The target is a putative head-tail joining protein from a viral metagenome.

Target sequence: MGISSGLLNHTLTLQTLTETDDGMGGVTSSWSDNGQFRARISPLTSQERLMQDKNTNTTTHKIYCDNMAVSPKDRIKWGSYYFEITGIVNPSEMYHHLEIQVREIDSV

Starting minibinder sequence: PPPIRPEDITPDQYYLLWAMWIKNDGDPEAMRRNADAFPEIADAENRALYDRFRPDLAALIDAYLELYERAARQ

Structure prediction before any mutation:
Amino acid sequence: MGISSGLLNHTLTLQTLTETDDGMGGVTSSWSDNGQFRARISPLTSQERLMQDKNTNTTTHKIYCDNMAVSPKDRIKWGSYYFEITGIVNPSEMYHHLEIQVREIDSV
Amino acid sequence: PPPIRPEDITPDQYYLLWAMWIKNDGDPEAMRRNADAFPEIADAENRALYDRFRPDLAALIDAYLELYERAARQ
Repeated sequence: MGISSGLLNHTLTLQTLTETDDGMGGVTSSWSDNGQFRARISPLTSQERLMQDKNTNTTTHKIYCDNMAVSPKDRIKWGSYYFEITGIVNPSEMYHHLEIQVREIDSV
Repeated sequence: PPPIRPEDITPDQYYLLWAMWIKNDGDPEAMRRNADAFPEIADAENRALYDRFRPDLAALIDAYLELYERAARQ
């Protein structure tokens, strides 16, 4: 898509939560792969973590990528690592990259 | 020369600024501090953009960082 392919050096998987009828009037939920995308992952520095909201220190990494459809309810998989989304920043209204703020979580 | 408004950043200028931002781990002070050294670590594409926009680079960085500050206030 863009001319930034060398800067986006990893391939990540977007996962979405899928609800399935359990046959008994309820639902079960599971994570489904919803495409792959090129990205760069940078951990937050200790100073950046301290500069977050005073009441929380939840973001652990920033993910840079080209603009894409992503919801805060999605999660991101990179090999055996999983990340929950804590924020989505689009600094430009006209031409876009995304900075997806994430927290590394234990695999389940 | 007058300051550049964030909304007037062109796509090619934005790509250069984004590359610089990423290479500096999203740190505004590092982006300013390392601007002159960026060609040493840039690929050929980003070096060409850098050379093209070098005369306005300080103003472009200011405009880019203002976009980030606006986004952070949301």

All structures and effects described here are computed predictions, with nothing measured in the lab.

The first mutant is L17A+D25G+N46D, with the starting design as the reference. Binder L17 has no steady target contact, D25 grazes target S42, K62 and Y64, and N46 just reaches target L7. The combination is predicted to be damaging. It yields no reliable pose, and such faint original contacts do not explain the loss.

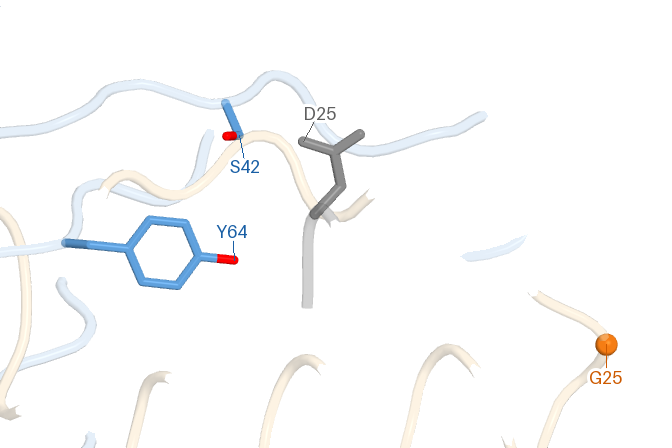
D25G is overlaid on the reference pose near target S42 and Y64, with the old side chain gray, the new residue orange and target residues blue. Dashes in these pictures mark polar contacts in a single prediction; the text counts only contacts that most of the models share.

In Y15I+I22D+D25F, the binder gives up Y15, which packs against target I3 and hydrogen-bonds to the S4 backbone, I22, which rests on target R40 and Y64, and the lightly engaged D25. The modelled interaction gets weaker, and the binder cannot be placed with confidence. Losing the tyrosine hydroxyl or putting a charge into a nonpolar contact could contribute.

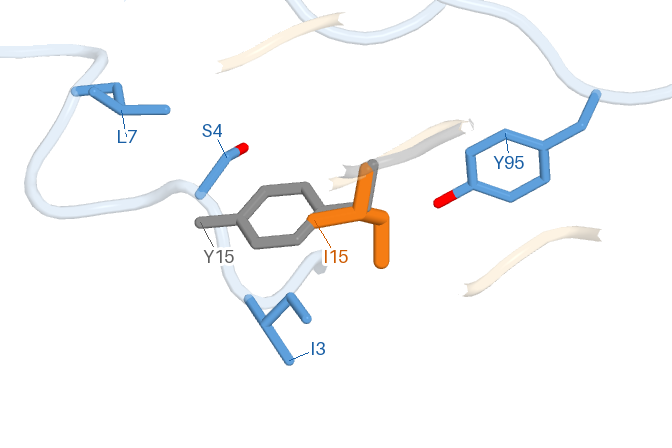
Y15I is overlaid on the reference pose beside target I3, S4, L7 and Y95.

E40M changes a glutamate in binder helix 2 that has no consistent contact with the target. It is predicted to be advantageous, and this mutant becomes the reference. The methionine makes no steady contact either, so the contacts leave the gain unexplained.

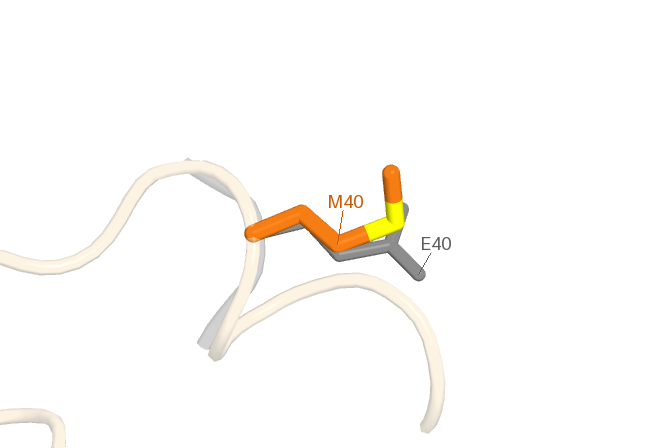
E40M is shown with no target residue close enough to draw.

I41L+E45S+L67E alters binder loop residue I41 and helix 3 residue E45, neither steadily touching the target in this reference, and L67 in helix 4, which lies against target P91 and S92. The modelled interaction weakens. No dependable pose emerges, but a carboxylate is plausibly a poor substitute for leucine against a proline ring.

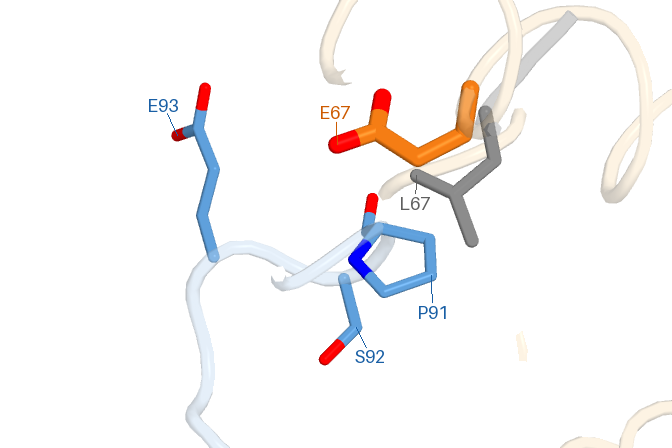
L67E is shown with target P91, S92 and E93.

I41L+D43Y+Y68K pairs the same loop mutation with two others. Binder D43 hydrogen-bonds to target S4, while Y68 packs against target V89, P91 and E99 and hydrogen-bonds to E99. The set is predicted to be severely damaging, and its placement is uncertain. Lysine might pair with target E99 but lacks tyrosine's broad ring, and losing the D43 bond may also matter.

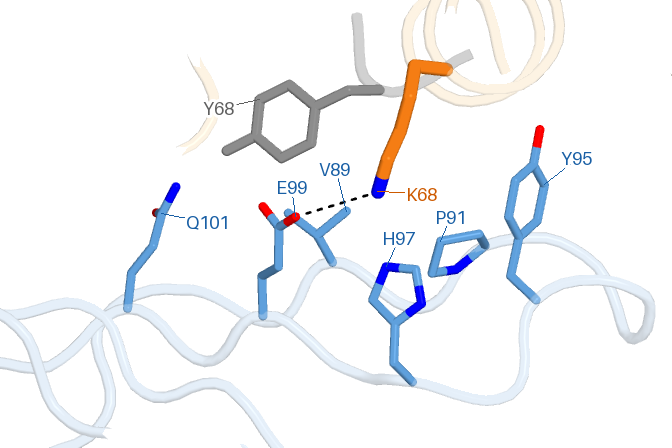
Y68K is shown with target residues including V89, P91 and E99.

D27Y+L67N+A72R replaces binder D27, a loop residue with no steady contact, L67, which sits on target P91 and S92, and A72, which brushes target V89. The modelled interaction gets weaker. Without a reliable pose, one tentative reading is that polar side chains suit the target's nonpolar V89 and P91 poorly.

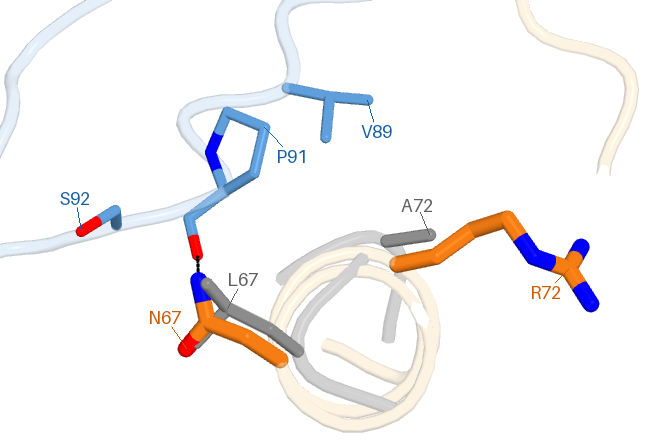
L67N+A72R is shown with target V89, P91 and S92.

Next is I22V+D43Q+N46A. In the reference, binder I22 contacts target L7, R40 and Y64, D43 bonds to target S4, and N46 skims target S4 and L7. The prediction is that these mutations are highly damaging, with no clear pose. Valine may fill the space less well and glutamine may miss the hydrogen bond, but their effects cannot be separated.

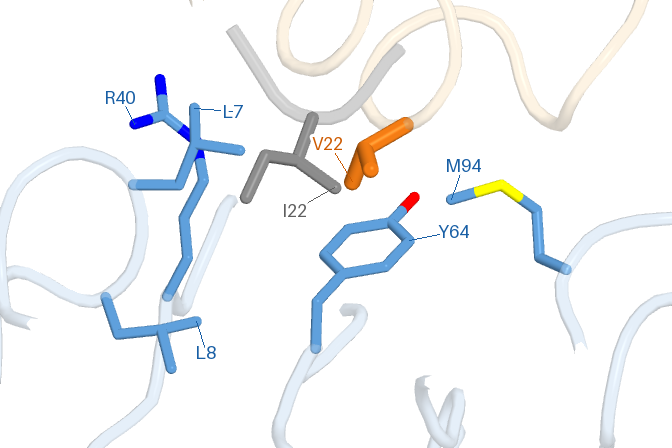
I22V is shown with target residues including L7, R40 and Y64.

Y14F+D43S+N46H again changes binder D43 and N46 near target S4, and removes the hydroxyl from Y14, which lies against target S92, Y95 and H97. The modelled interaction gets much weaker, and no trustworthy pose results. Every mutant so far that replaces D43 fares very poorly, which suggests a role for that aspartate, although none changes it alone.

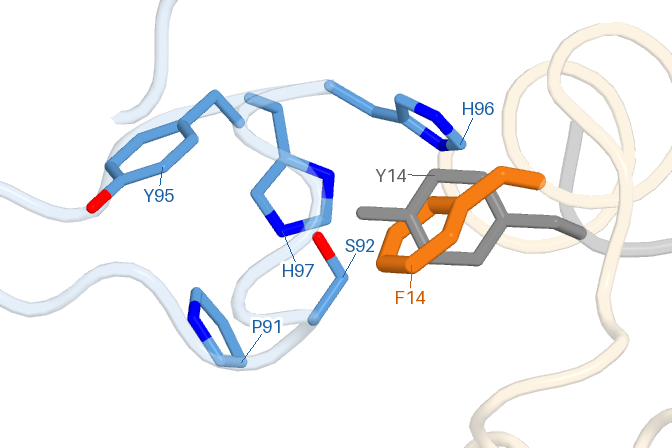
Y14F is shown with target residues including S92, Y95 and H97.

I22F+K23H+Y64T enlarges binder I22 where it meets target L7, R40 and Y64. It also replaces K23, which packs against target L7 close to the like-charged R40, and the binder's own Y64, which just reaches target P91. It is predicted to be strongly damaging. The pose is unresolved, so crowding by phenylalanine and lost support within the binder from its Y64 are only possibilities.

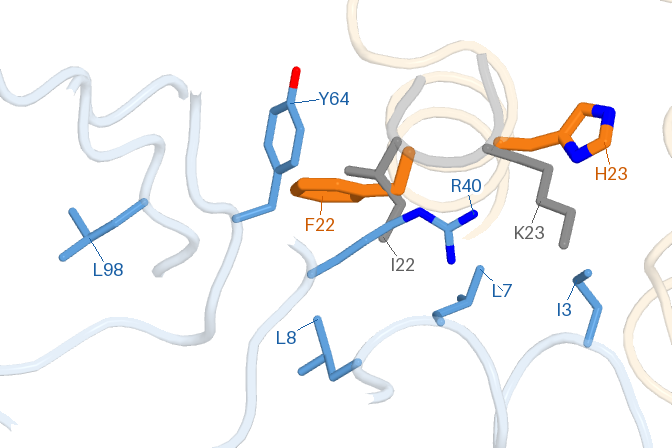
I22F+K23H is overlaid on the reference pose near target residues including L7, R40 and Y64.

Y15E+K23Q+M31L changes binder Y15, now only grazing target S4, K23, beside target L7 and R40, and M31, a helix 2 residue without steady target contact. The modelled interaction gets much stronger, and all three mutations join E40M in the reference. E15 packs against target I3, Q23 lightly touches target L7 and R40, and L31 has no steady contact. Binder W18 trades packing on target L8 for P91 and L98, A19 gains target S4, and D25 loses a backbone hydrogen bond to target Y64. Removing a positive charge near target R40 may ease repulsion and let helix 1 settle better. No single mutation can take the credit, however, and the earlier combination containing K23H also removes this lysine without a net benefit.

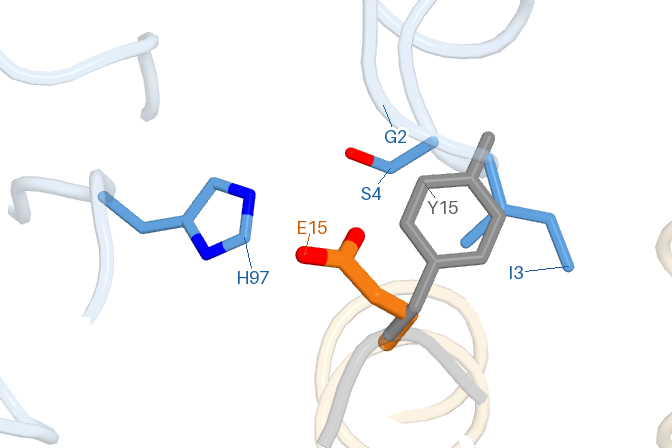
Y15E is shown with target G2, I3, S4 and H97.

L67Q puts an amide in place of the binder leucine that rests on target P91. It is predicted to be damaging. Glutamine still packs there, while binder E15 gains a hydrogen bond to target H97 and Q23 packs against target L7. Binder Y14, however, loses its bond to target H97, and W18 and A19 lose packing on target L98 and S4, respectively. Together with the mutants containing L67E and L67N, this isolated change suggests that the proline prefers a nonpolar partner.

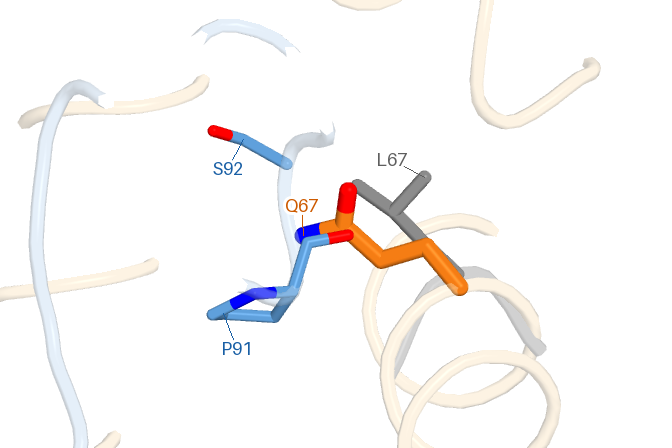
L67Q is shown with target P91 and S92.

W18D replaces the helix 1 tryptophan that hydrogen-bonds to target S4 and packs against target Y64, P91, H97 and L98. The modelled interaction becomes far weaker. The pose shifts, with aspartate touching target H97 and hydrogen-bonding to both H96 and H97. Binder W21 gains a bond to target E99 and I22 meets target I3, but P11 loses target Y95 and Y14 loses target H97. The new polar contacts apparently cannot replace a large ring spanning several target residues.

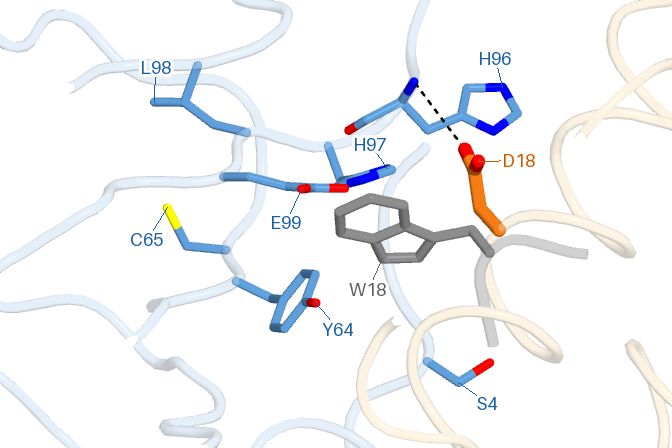
W18D is shown with target residues including S4, Y64, H96, H97 and L98.

Y14F+N46Y+Y68L changes binder N46, now against target I3, and two tyrosines. Y14 packs against target S92, Y95 and H97 and bonds to H97, while Y68 covers target V89, P91 and E99 and bonds to E99. The mutant is predicted to be very damaging. Both hydrogen bonds disappear: F14 touches target P91, S92 and H97, and L68 keeps only P91. Y46 stays on target I3. Binder D25 gains a salt bridge to target R40, but P11, D27 and L49 lose target Y95, T45 and I3, respectively. The missing hydroxyls and reduced packing probably contribute, in unknown shares.

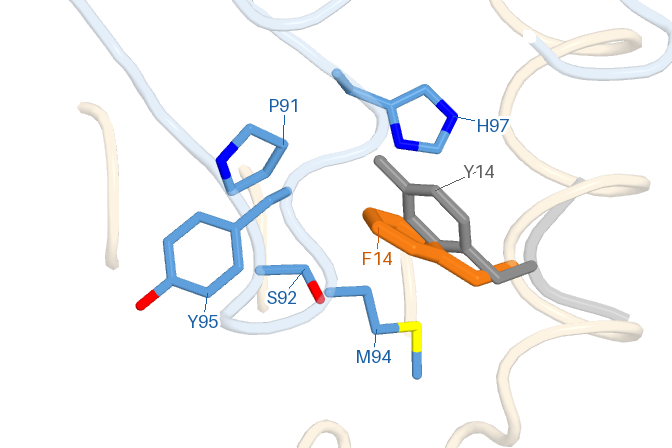
Y14F is shown with target P91, S92, M94, Y95 and H97.

W18D+Q23A+D25Q replaces the binder's central tryptophan, Q23 at the fringe of target L7 and R40, and D25, which packs against and bonds to target S42 and makes a backbone hydrogen bond with target K62. The modelled interaction gets much weaker, with no credible pose. W18D is very damaging alone, so little can be inferred about the other two mutations.

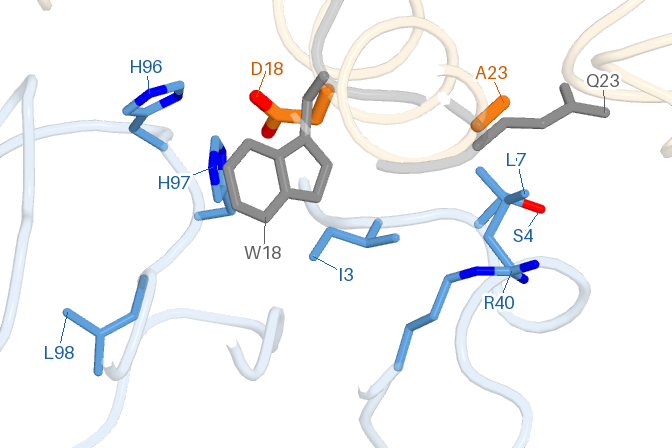
W18D+Q23A is shown with target residues including S4, L7, R40 and H97.

I9L exchanges a binder loop residue that skims target Y95 for its isomer. It is predicted to be tolerated, with essentially no change, and is not carried forward. Leucine has no steady target contact, while binder Q23 gains packing on target L7. The original light touch probably contributes little.

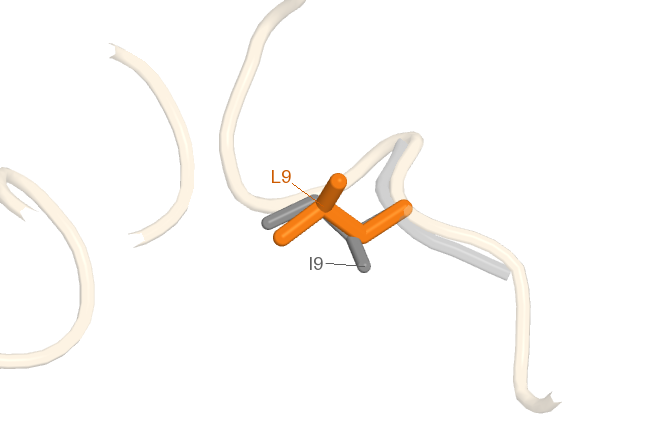
I9L is shown with no target residue near enough to draw.

W18N places a small neutral amide where the binder's indole meets target S4, Y64, P91, H97 and L98. It is predicted to be severely damaging, and no reliable pose forms. Since asparagine and aspartate both fare so poorly, loss of the large aromatic surface is a likelier cause than charge alone.

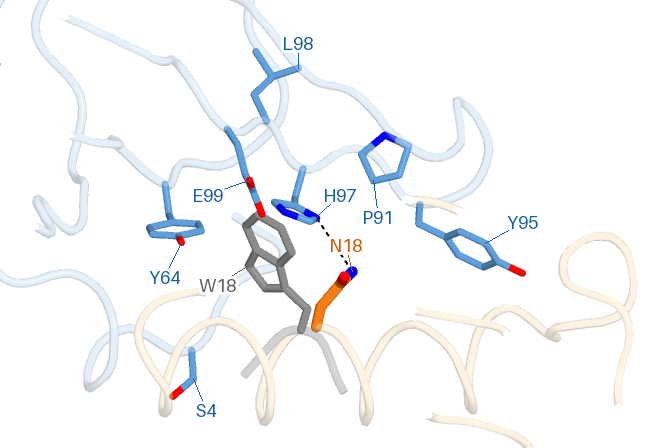
W18N is shown with target residues including Y64, P91, H97 and L98.

The best design overall is E40M+Y15E+K23Q+M31L, with a confidently predicted interface and a much stronger modelled interaction than the starting design.

Final sequence: PPPIRPEDITPDQYELLWAMWIQNDGDPEALRRNADAFPMIADAENRALYDRFRPDLAALIDAYLELYERAARQ

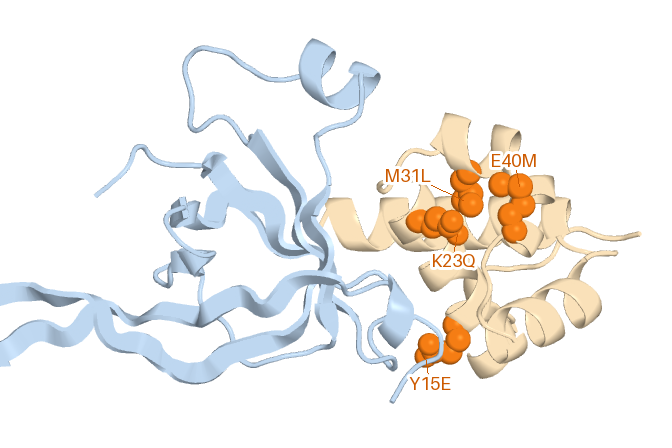
The final complex is shown with the target pale blue, the binder pale orange and the side chains that differ from the start as orange spheres.

The predictions favor a binder whose helix 1 presents a large aromatic side chain at position 18, where tryptophan spans target Y64, P91, H97 and L98 and bonds to S4. They also favor nonpolar leucine at binder position 67, against target P91. Single mutations support both preferences. With less certainty, combined mutations support keeping binder Y14 and Y68, whose rings pack and which hydrogen-bond to target H97 and E99, respectively, and the branched, nonpolar I22 against target L7, R40 and Y64.

Around this core, the favored binder has glutamate at 15 beside target I3, neutral glutamine at 23 near target R40, and a D25 and G26 loop that hydrogen-bonds to target S42, K62 and Y64. Binder M40 helps for reasons the contacts do not reveal. The predictions argue against small polar residues at binder position 18 and polar ones at 67, and suggest caution in removing the Y14 or Y68 hydroxyl, replacing D43, or placing a positive charge beside target R40.